Q: The target is the RpiR-type helix-turn-helix domain of the Escherichia coli transcriptional regulator HexR: MNMLEKIQSQLEHLSKSERKVAEVILASPDNAIHSSIAAMALEANVSEPTVNRFCRSMDTRGFPDFKLHLAQSLANG

The starting design is a 92-residue minibinder: MSSKEEKERLKRFIKVLKAAVINIVVDQGEEKAKKEGISEKLRKLFPKKAEEAYEYVLKKMGKNPHKTLEFLSTEEGAQELMKKFFRLLFLQ

Here is the predicted structure of the unmutated complex.
């Protein structure tokens, strides 16, 4: 299961704040790869810890690790 | 063994992975710069030194982008990448 499919499958299990992160990423995955954690938090209107919690919910170690897996998914698209 | 389509997907993955890693390293370097006052001259070198650090790790992983991603997804791999970046930046 690629990362985009994983995000969609987990939407109902995410908190409201984590879902905001998911929706920003699904709307523009390529932009997410090039975003800093601060930029992602601002765009999603959440805290940076919330972005990290979202990434852990996706079984990644944090936002940098999440971006690596997202990049892999987009390249295989 | 590999189709033409599989080779094109691998080339895309190599490019996207490299860009993502450089972005990650530069972002972490800029975060450190805000906290520790790294000079503007050195900050201008961030993209090139990030690229060099990525290439070092890629070579260590046999130029295999999938193995490289797997390694960089570990705490050890992430730490080694950043250590190499700063070493290259300060010529250590």
């Amino acid at each position: 299961m690629n990362m985009l499919e994983k995000i969609q499958s987990q939407l109902e299990h995410l908190s409201k704040s984590e879902r905001k992160v998911a929706e920003v990423i699904l709307a523009s995955p390529d932009n997410a790869i090039h975003s800093s954690i601060a930029a992602m938090a601002l765009e999603a209107n959440v805290s940076e810890p919330t972005v990290n919690r979202f990434c852990r919910s996706m079984d990644t170690r944090g936002f940098p690790d999440f971006k690596l897996h997202l990049a892999q998914s987009l390249a295989n698209g | 063994m590999s189709s033409k389509e599989e080779k094109e997907r691998l080339k895309r993955f190599i490019k996207v992975l490299k860009a993502a890693v450089i972005n990650i390293v530069v972002d972490q370097g800029e975060e450190k710069a805000k906290k520790e006052g790294i000079s503007e001259k050195l900050r201008k070198l961030f993209p090139k030194k990030a690229e060099e650090a990525y290439e070092y790790v890629l070579k260590k992983m046999g130029k295999n982008p999938h193995k490289t991603l797997e390694f960089l997804s570990t705490e050890e791999g992430a730490q080694e990448l950043m250590k190499k970046f700063f070493r290259l930046l300060f010529l250590q």

How does it sit on the target?

A: All the structures and binding outcomes here are computed, not measured. Binder helix 1 makes most of the contacts. R12, F13 and V16 gather around target A75, and I24 rests against target P64, K67 and L68. N23 hydrogen bonds to target K67 and the backbone of target H34, while D27 forms a salt bridge with the same lysine. On binder helix 3, L69 lies against target L68, H69 and Q72, and S73 hydrogen bonds to target D65. The binder backbone from L72 to T74 bonds to target R61.

Q: Is binding diminished in the mutant with A20Y, S73M and T74Y?

A: Yes, predicted binding is greatly diminished. A20 only grazes target I33 and A71, while S73 and T74 supply hydrogen bonds. With all three enlarged, the binder has no reliable placement. Crowding is plausible, but no single mutation can be blamed. The starting design remains the parent sequence, which changes only when a mutant improves on it.

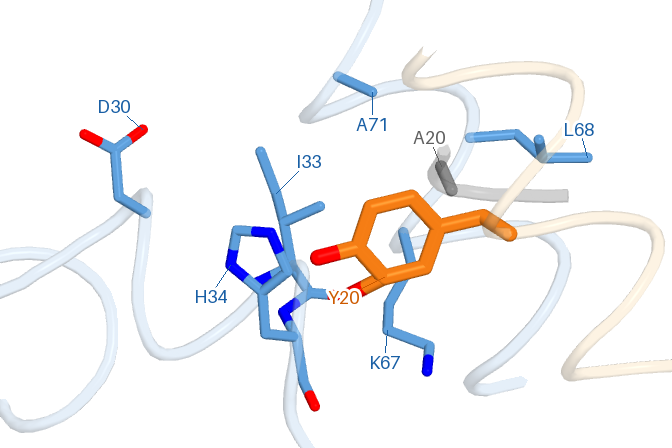
A20Y near target I33, H34, K67 and A71, with the old side chain gray, the new one orange and target residues blue. These views use one predicted model apiece and draw its polar contacts as dashes; the text counts only contacts that most of the models share.

Q: Does S73Y with T74D bind more tightly or more loosely than the parent sequence?

A: More loosely, by prediction. Y73 reaches target L68, H69 and Q72 but gives up serine's hydrogen bond to target D65. In the adjoining loop, D74 loses the backbone bond to target R61. The added packing apparently fails to repay those polar contacts.

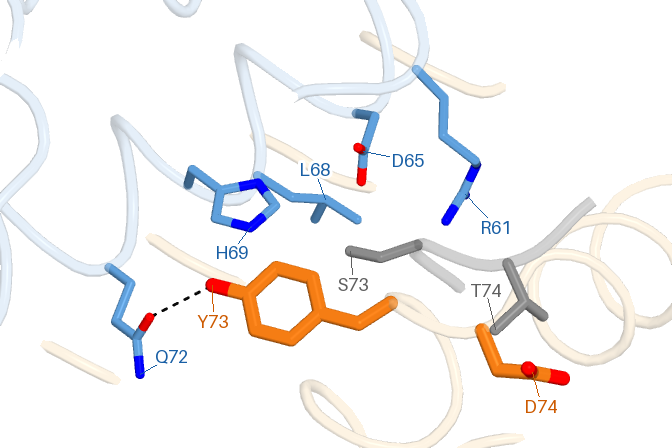
S73Y and T74D with target R61, D65, L68, H69 and Q72.

Q: What would you expect R9V to do to binding strength?

A: Probably weaken it severely. R9, on helix 1, only brushes target A75 and N76, yet the valine mutant cannot be placed with confidence. Such light contacts don't explain the loss.

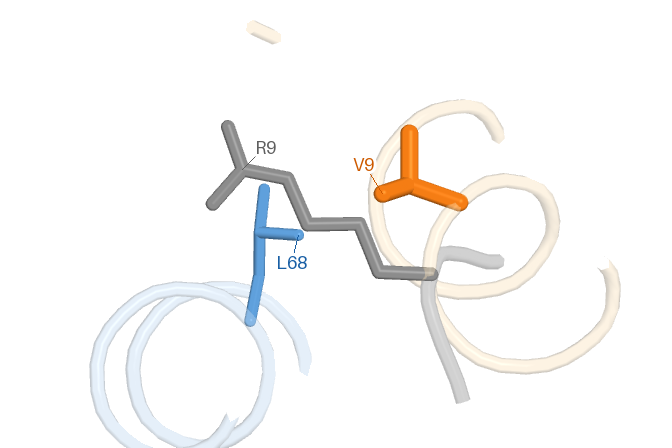
R9V and target L68, with the old binder laid onto the new pose.

Q: How does D27E alter recognition of the target?

A: Predicted recognition worsens. The longer acid on helix 1 keeps the salt bridge to target K67 and the packing against target S36, and adds a hydrogen bond to that serine's backbone. The contacts don't account for the decline, though glutamate's extra flexibility may carry a cost.

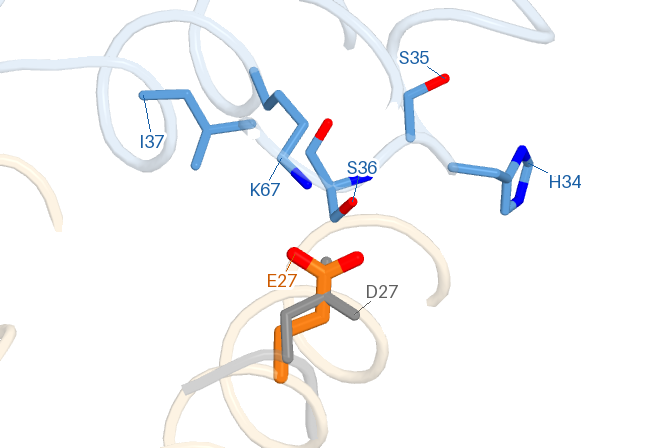
D27E beside target S36, I37 and K67.

Q: What is the verdict on H66Q, S73Q and E75W: tighter, looser or the same?

A: Much looser, as modelled. Binder positions 66 and 75 stay at the fringe of the interface, while Q73 trades the bond to target D65 for contact with target L68. On helix 1, D27 loses its salt bridge and R12 its hydrogen bond, suggesting a disturbance across the interface.

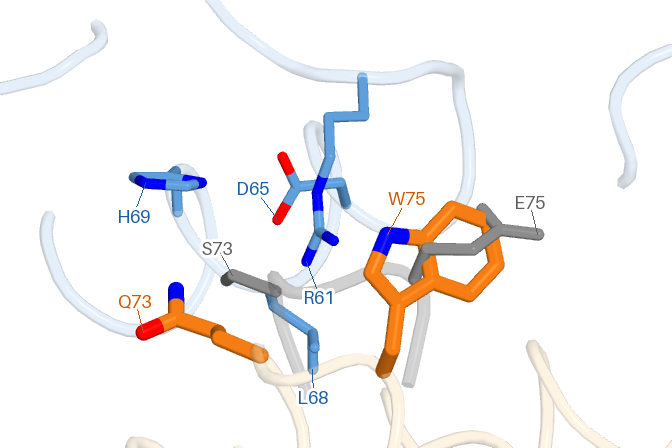
S73Q and E75W with target R61, D65, L68 and H69.

Q: Following E6R, F13L and K48Q, how does the binder compare with the parent sequence?

A: It is predicted to bind comparably. Leucine covers target Q72 and A75 as phenylalanine does, so the ring seems dispensable. Binder positions 6 and 48 make no lasting target contact before or after. The mutant is not kept.

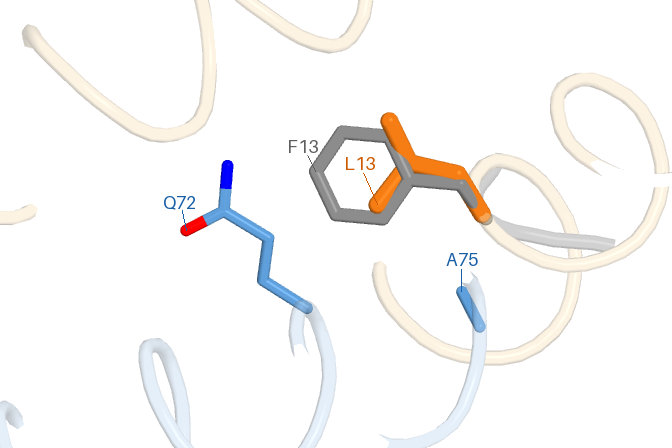
F13L against target Q72 and A75.

Q: Do F13M and H66T together diminish binding?

A: Yes, sharply in the prediction. In the parent sequence, F13 lies against target Q72 and A75, and H66 on helix 3 skims the same glutamine. The mutant has no dependable pose, so neither mutation's share is clear.

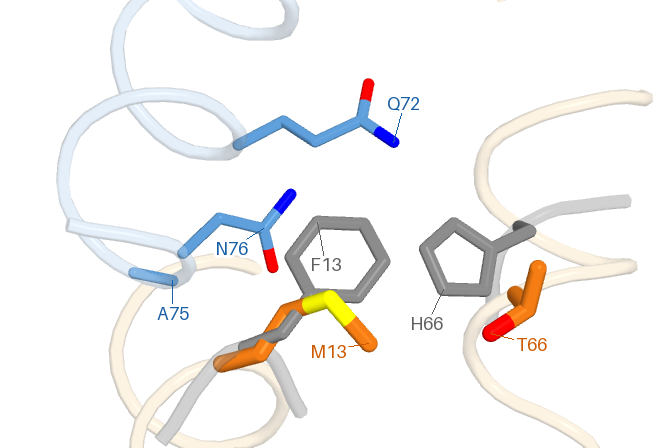
F13M and H66T near target Q72, A75 and N76.

Q: With N23S and K48Q, is binding tighter or looser?

A: Tighter, the model predicts, and this becomes the parent sequence. Serine keeps the hydrogen bond to target K67 and bonds to the backbone of target I33 instead of H34. Binder A20 now settles against target I33, so the shorter side chain may let helix 1 sit closer. Position 48 on helix 2 has no steady contact, making N23S the likelier cause, though it is not tested alone.

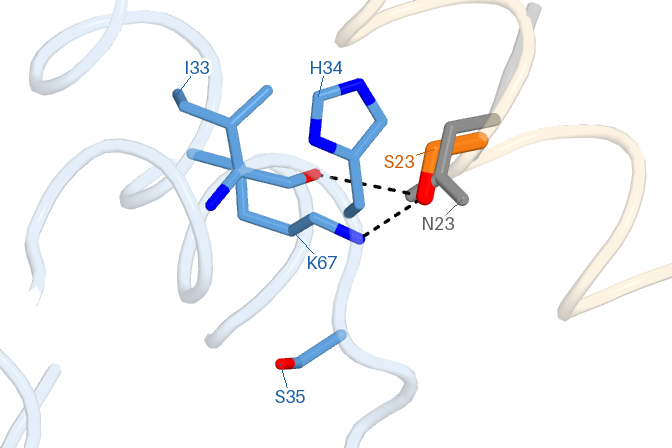
N23S among target I33, H34, S35 and K67.

Q: What should F13H, V16Y and S23V do to binding, if anything?

A: They are expected to weaken it greatly, leaving no convincing pose. All three lie on helix 1. Histidine is more polar than the phenylalanine against target A75, tyrosine adds bulk by target A71, and valine lacks the hydroxyl for bonding to target I33 and K67. Any of these could contribute.

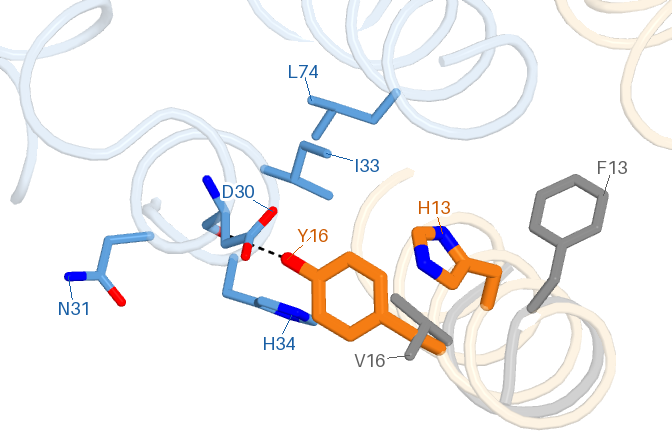
V16Y and F13H with target I33, H34 and L74, the old binder laid onto the new pose.

Q: How do V21L and S73R affect recognition?

A: Computed recognition is far worse. L21 on helix 1 gains packing against target L68, and R73 reaches target R61, H69 and Q72. However, the bond to target D65 disappears, as does A20's contact with target I33. Arginine could pair with an aspartate in principle, but does not here.

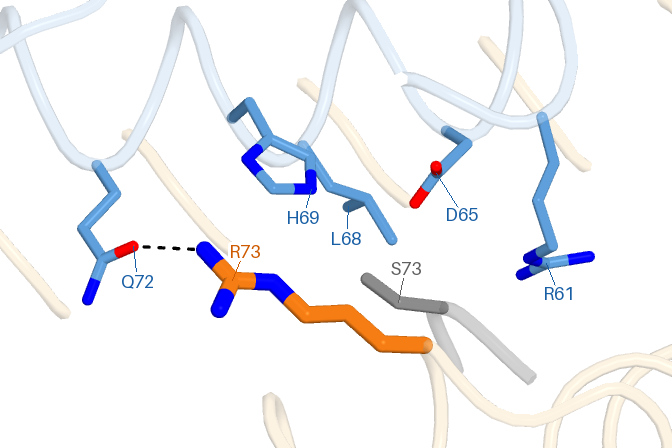
S73R with target R61, D65, H69 and Q72.

Q: Tighter, looser or the same for R12L, L17M and L72V?

A: Far looser, by prediction. R12 rests on target A75 in the parent sequence, while binder L17 and L72 lightly touch target L68. The mutant's placement is too uncertain to show which change matters.

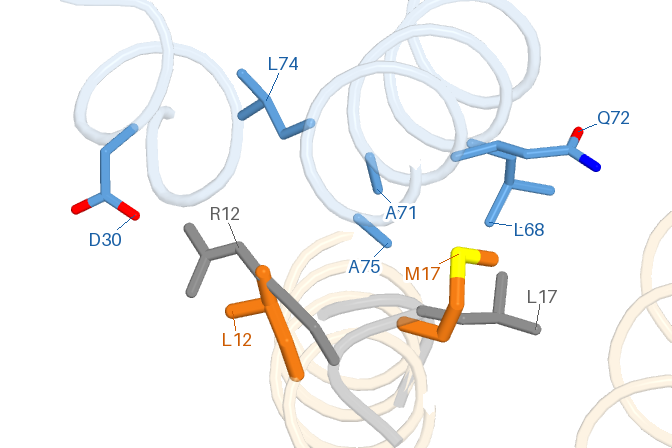
R12L and L17M near target L68, A71 and A75.

Q: After R9V, Y54F and R87K, how does the binder compare?

A: It is predicted to bind slightly better, and all three carry forward. V9 gives up arginine's packing against target N76 and just grazes target A75. The other two, on helices 2 and 4, make no steady target contact, so the contacts leave the gain unexplained. R9V alone does badly in the starting design, suggesting that its effect depends on the surrounding sequence.

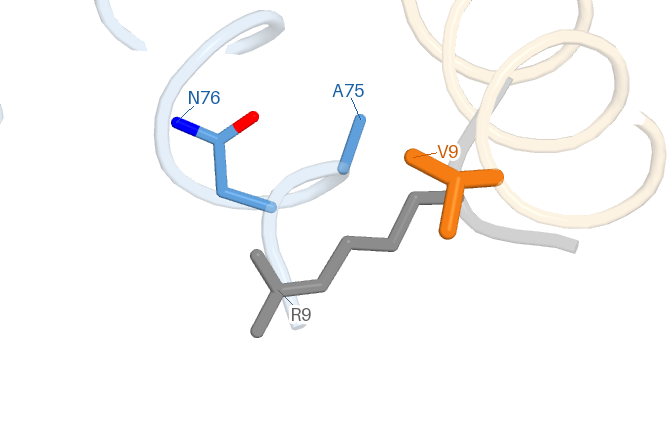
R9V beside target A75 and N76.

Q: Is binding diminished with L17F and L69W?

A: Yes, in the model. Both aromatic side chains press on target L68, and W69 also hydrogen bonds to its backbone. But D27 loses its salt bridge to target K67, and H66 its bond to target Q72. The extra bulk may nudge these polar partners out of alignment.

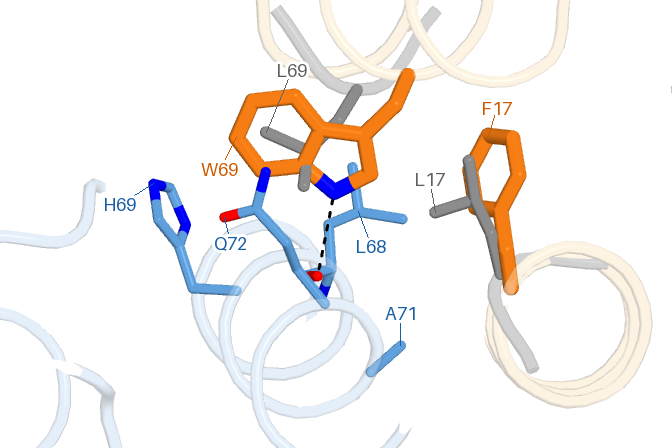
L69W and L17F with target L68, H69, A71 and Q72.

Q: Does E75Q bind more tightly or more loosely?

A: Neither; predicted binding is about the same, and the parent sequence stands. Acid and amide alike make only glancing contact with target R61 from helix 4, so the charge seems to contribute little.

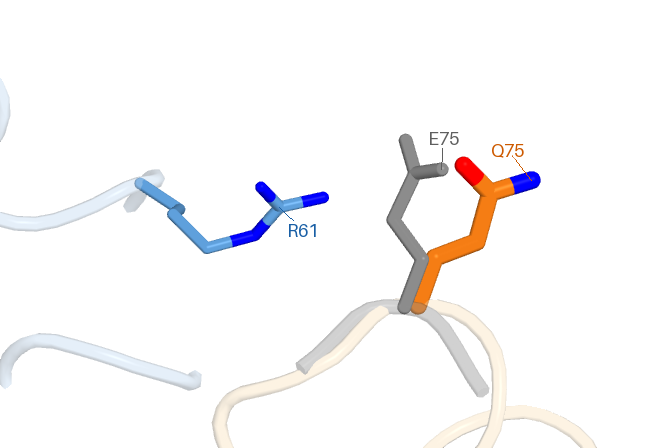
E75Q near target R61.

Q: What do you expect from A20Y, L72M and T74W?

A: Probably much weaker binding, with no trustworthy pose. In the parent sequence, A20 sits against target I33, L72 is peripheral, and T74's backbone bonds to target R61. Large rings may not fit at positions 20 or 74, but their effects are not separated.

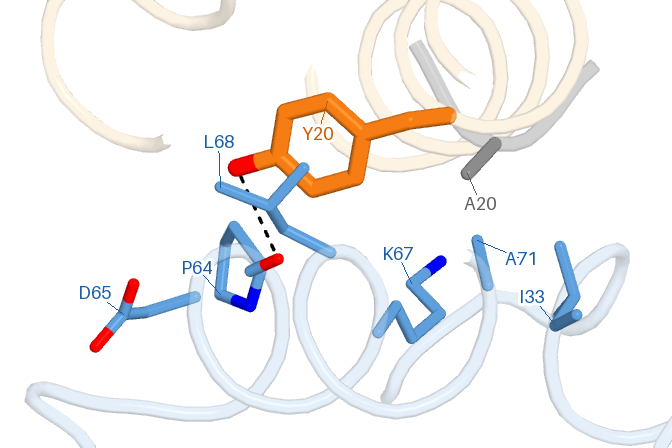
A20Y among target I33, P64, K67, L68 and A71.

Q: How does recognition change with A20F, L69F and E75T?

A: It worsens greatly in the prediction, and the pose becomes uncertain. Rings replace both the alanine against target I33 and the leucine against target L68, H69 and Q72, whereas E75 hardly engages the target. Overfilling those packed sites is a reasonable guess.

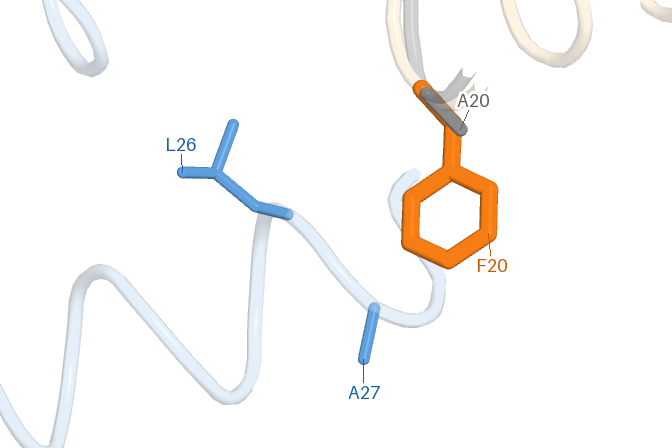
A20F with target L26 and A27, the old binder laid onto the new pose.

Q: What is the verdict on V16L?

A: Tighter, as computed, and it joins the parent sequence. Leucine retains valine's contacts with target A71 and L74 and extends to target A75. Along helix 1, F13 gains target A71, and A20 shifts from target I33 to K67. One more carbon appears to fill this hydrophobic patch better, and leucine also suits a helix better than valine does.

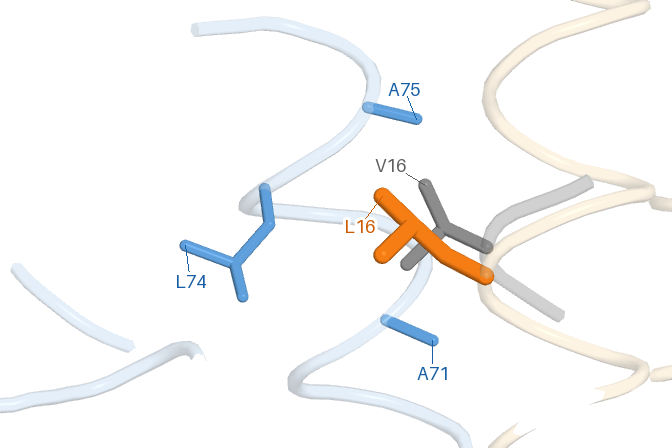
V16L against target A71, L74 and A75.

Q: Following F13L alone, how does the binder compare?

A: Modelled binding is comparable, so F13 stays. Leucine keeps contact with target Q72 and A75 but not A71, and H66 loses its bond to target Q72. D27 gains a bond to the backbone of target I37, which may partly compensate.

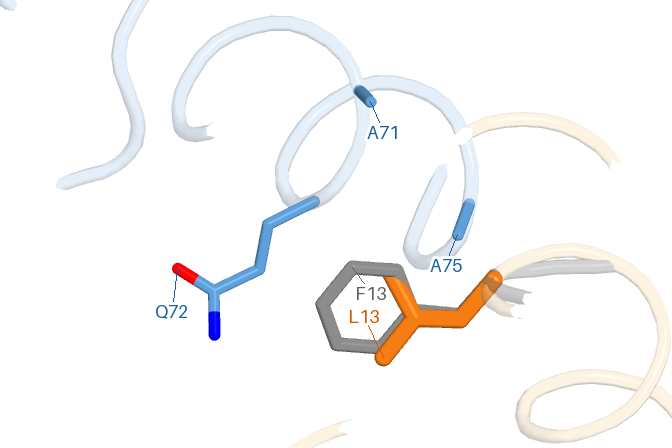
F13L with target A71, Q72 and A75.

Q: Does A20Y by itself diminish binding?

A: Yes, predicted binding falls steeply. Alanine tucks against target K67, and tyrosine leaves no credible pose. This mutation is enough on its own, which supports the inference that position 20 has no room for a ring.

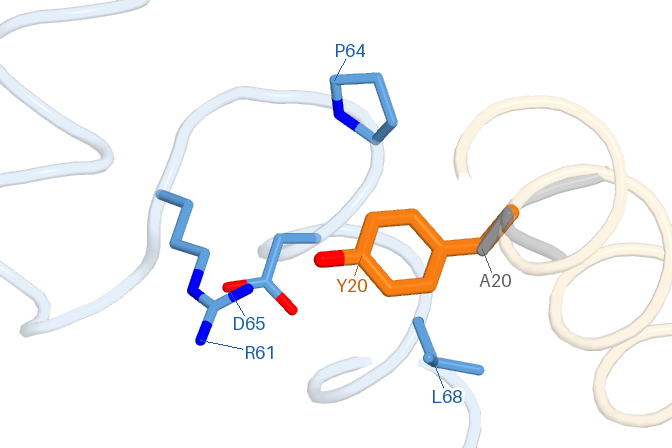
A20Y with target R61, P64, D65 and L68, the old binder laid onto the new pose.

Q: Which design is best overall?

A: The one carrying R9V, V16L, N23S, K48Q, Y54F and R87K: MSSKEEKEVLKRFIKLLKAAVISIVVDQGEEKAKKEGISEKLRKLFPQKAEEAFEYVLKKMGKNPHKTLEFLSTEEGAQELMKKFFKLLFLQ

It is predicted to bind far better than the starting design, with a confidently modelled interface.

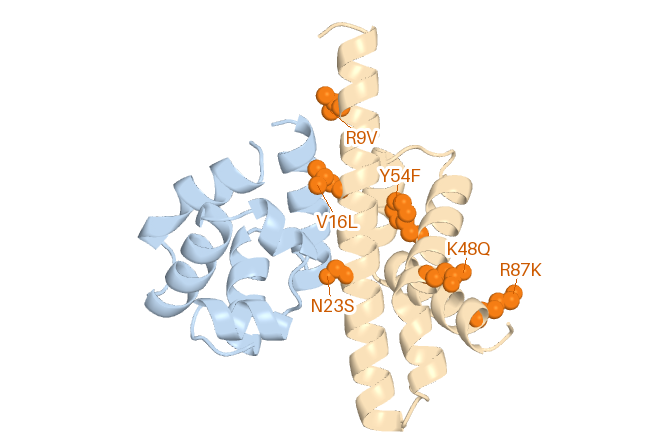
The final complex, with the target pale blue, the binder pale orange and side chains that differ from the start as orange spheres.

Q: What does this target want from a binder?

A: The predictions favor closely fitted hydrophobic side chains alongside short polar ones. On binder helix 1, that means leucine at 16 against target A71, L74 and A75, phenylalanine or leucine at 13, and a small alanine at 20. Serine at 23 and aspartate at 27 hold target K67, while R12 meets target A75 and I24 covers target P64 and L68. On binder helix 3, they favor leucine at 69 against target L68, H69 and Q72, and serine at 73 bonded to target D65.

They argue against an aromatic ring at 20 or a longer acid at 27. Larger residues at 69 and 73 also fare poorly, though they are only tried alongside other mutations. In these models, extra packing does not pay when it comes at the cost of the polar bonds to target D65 or K67.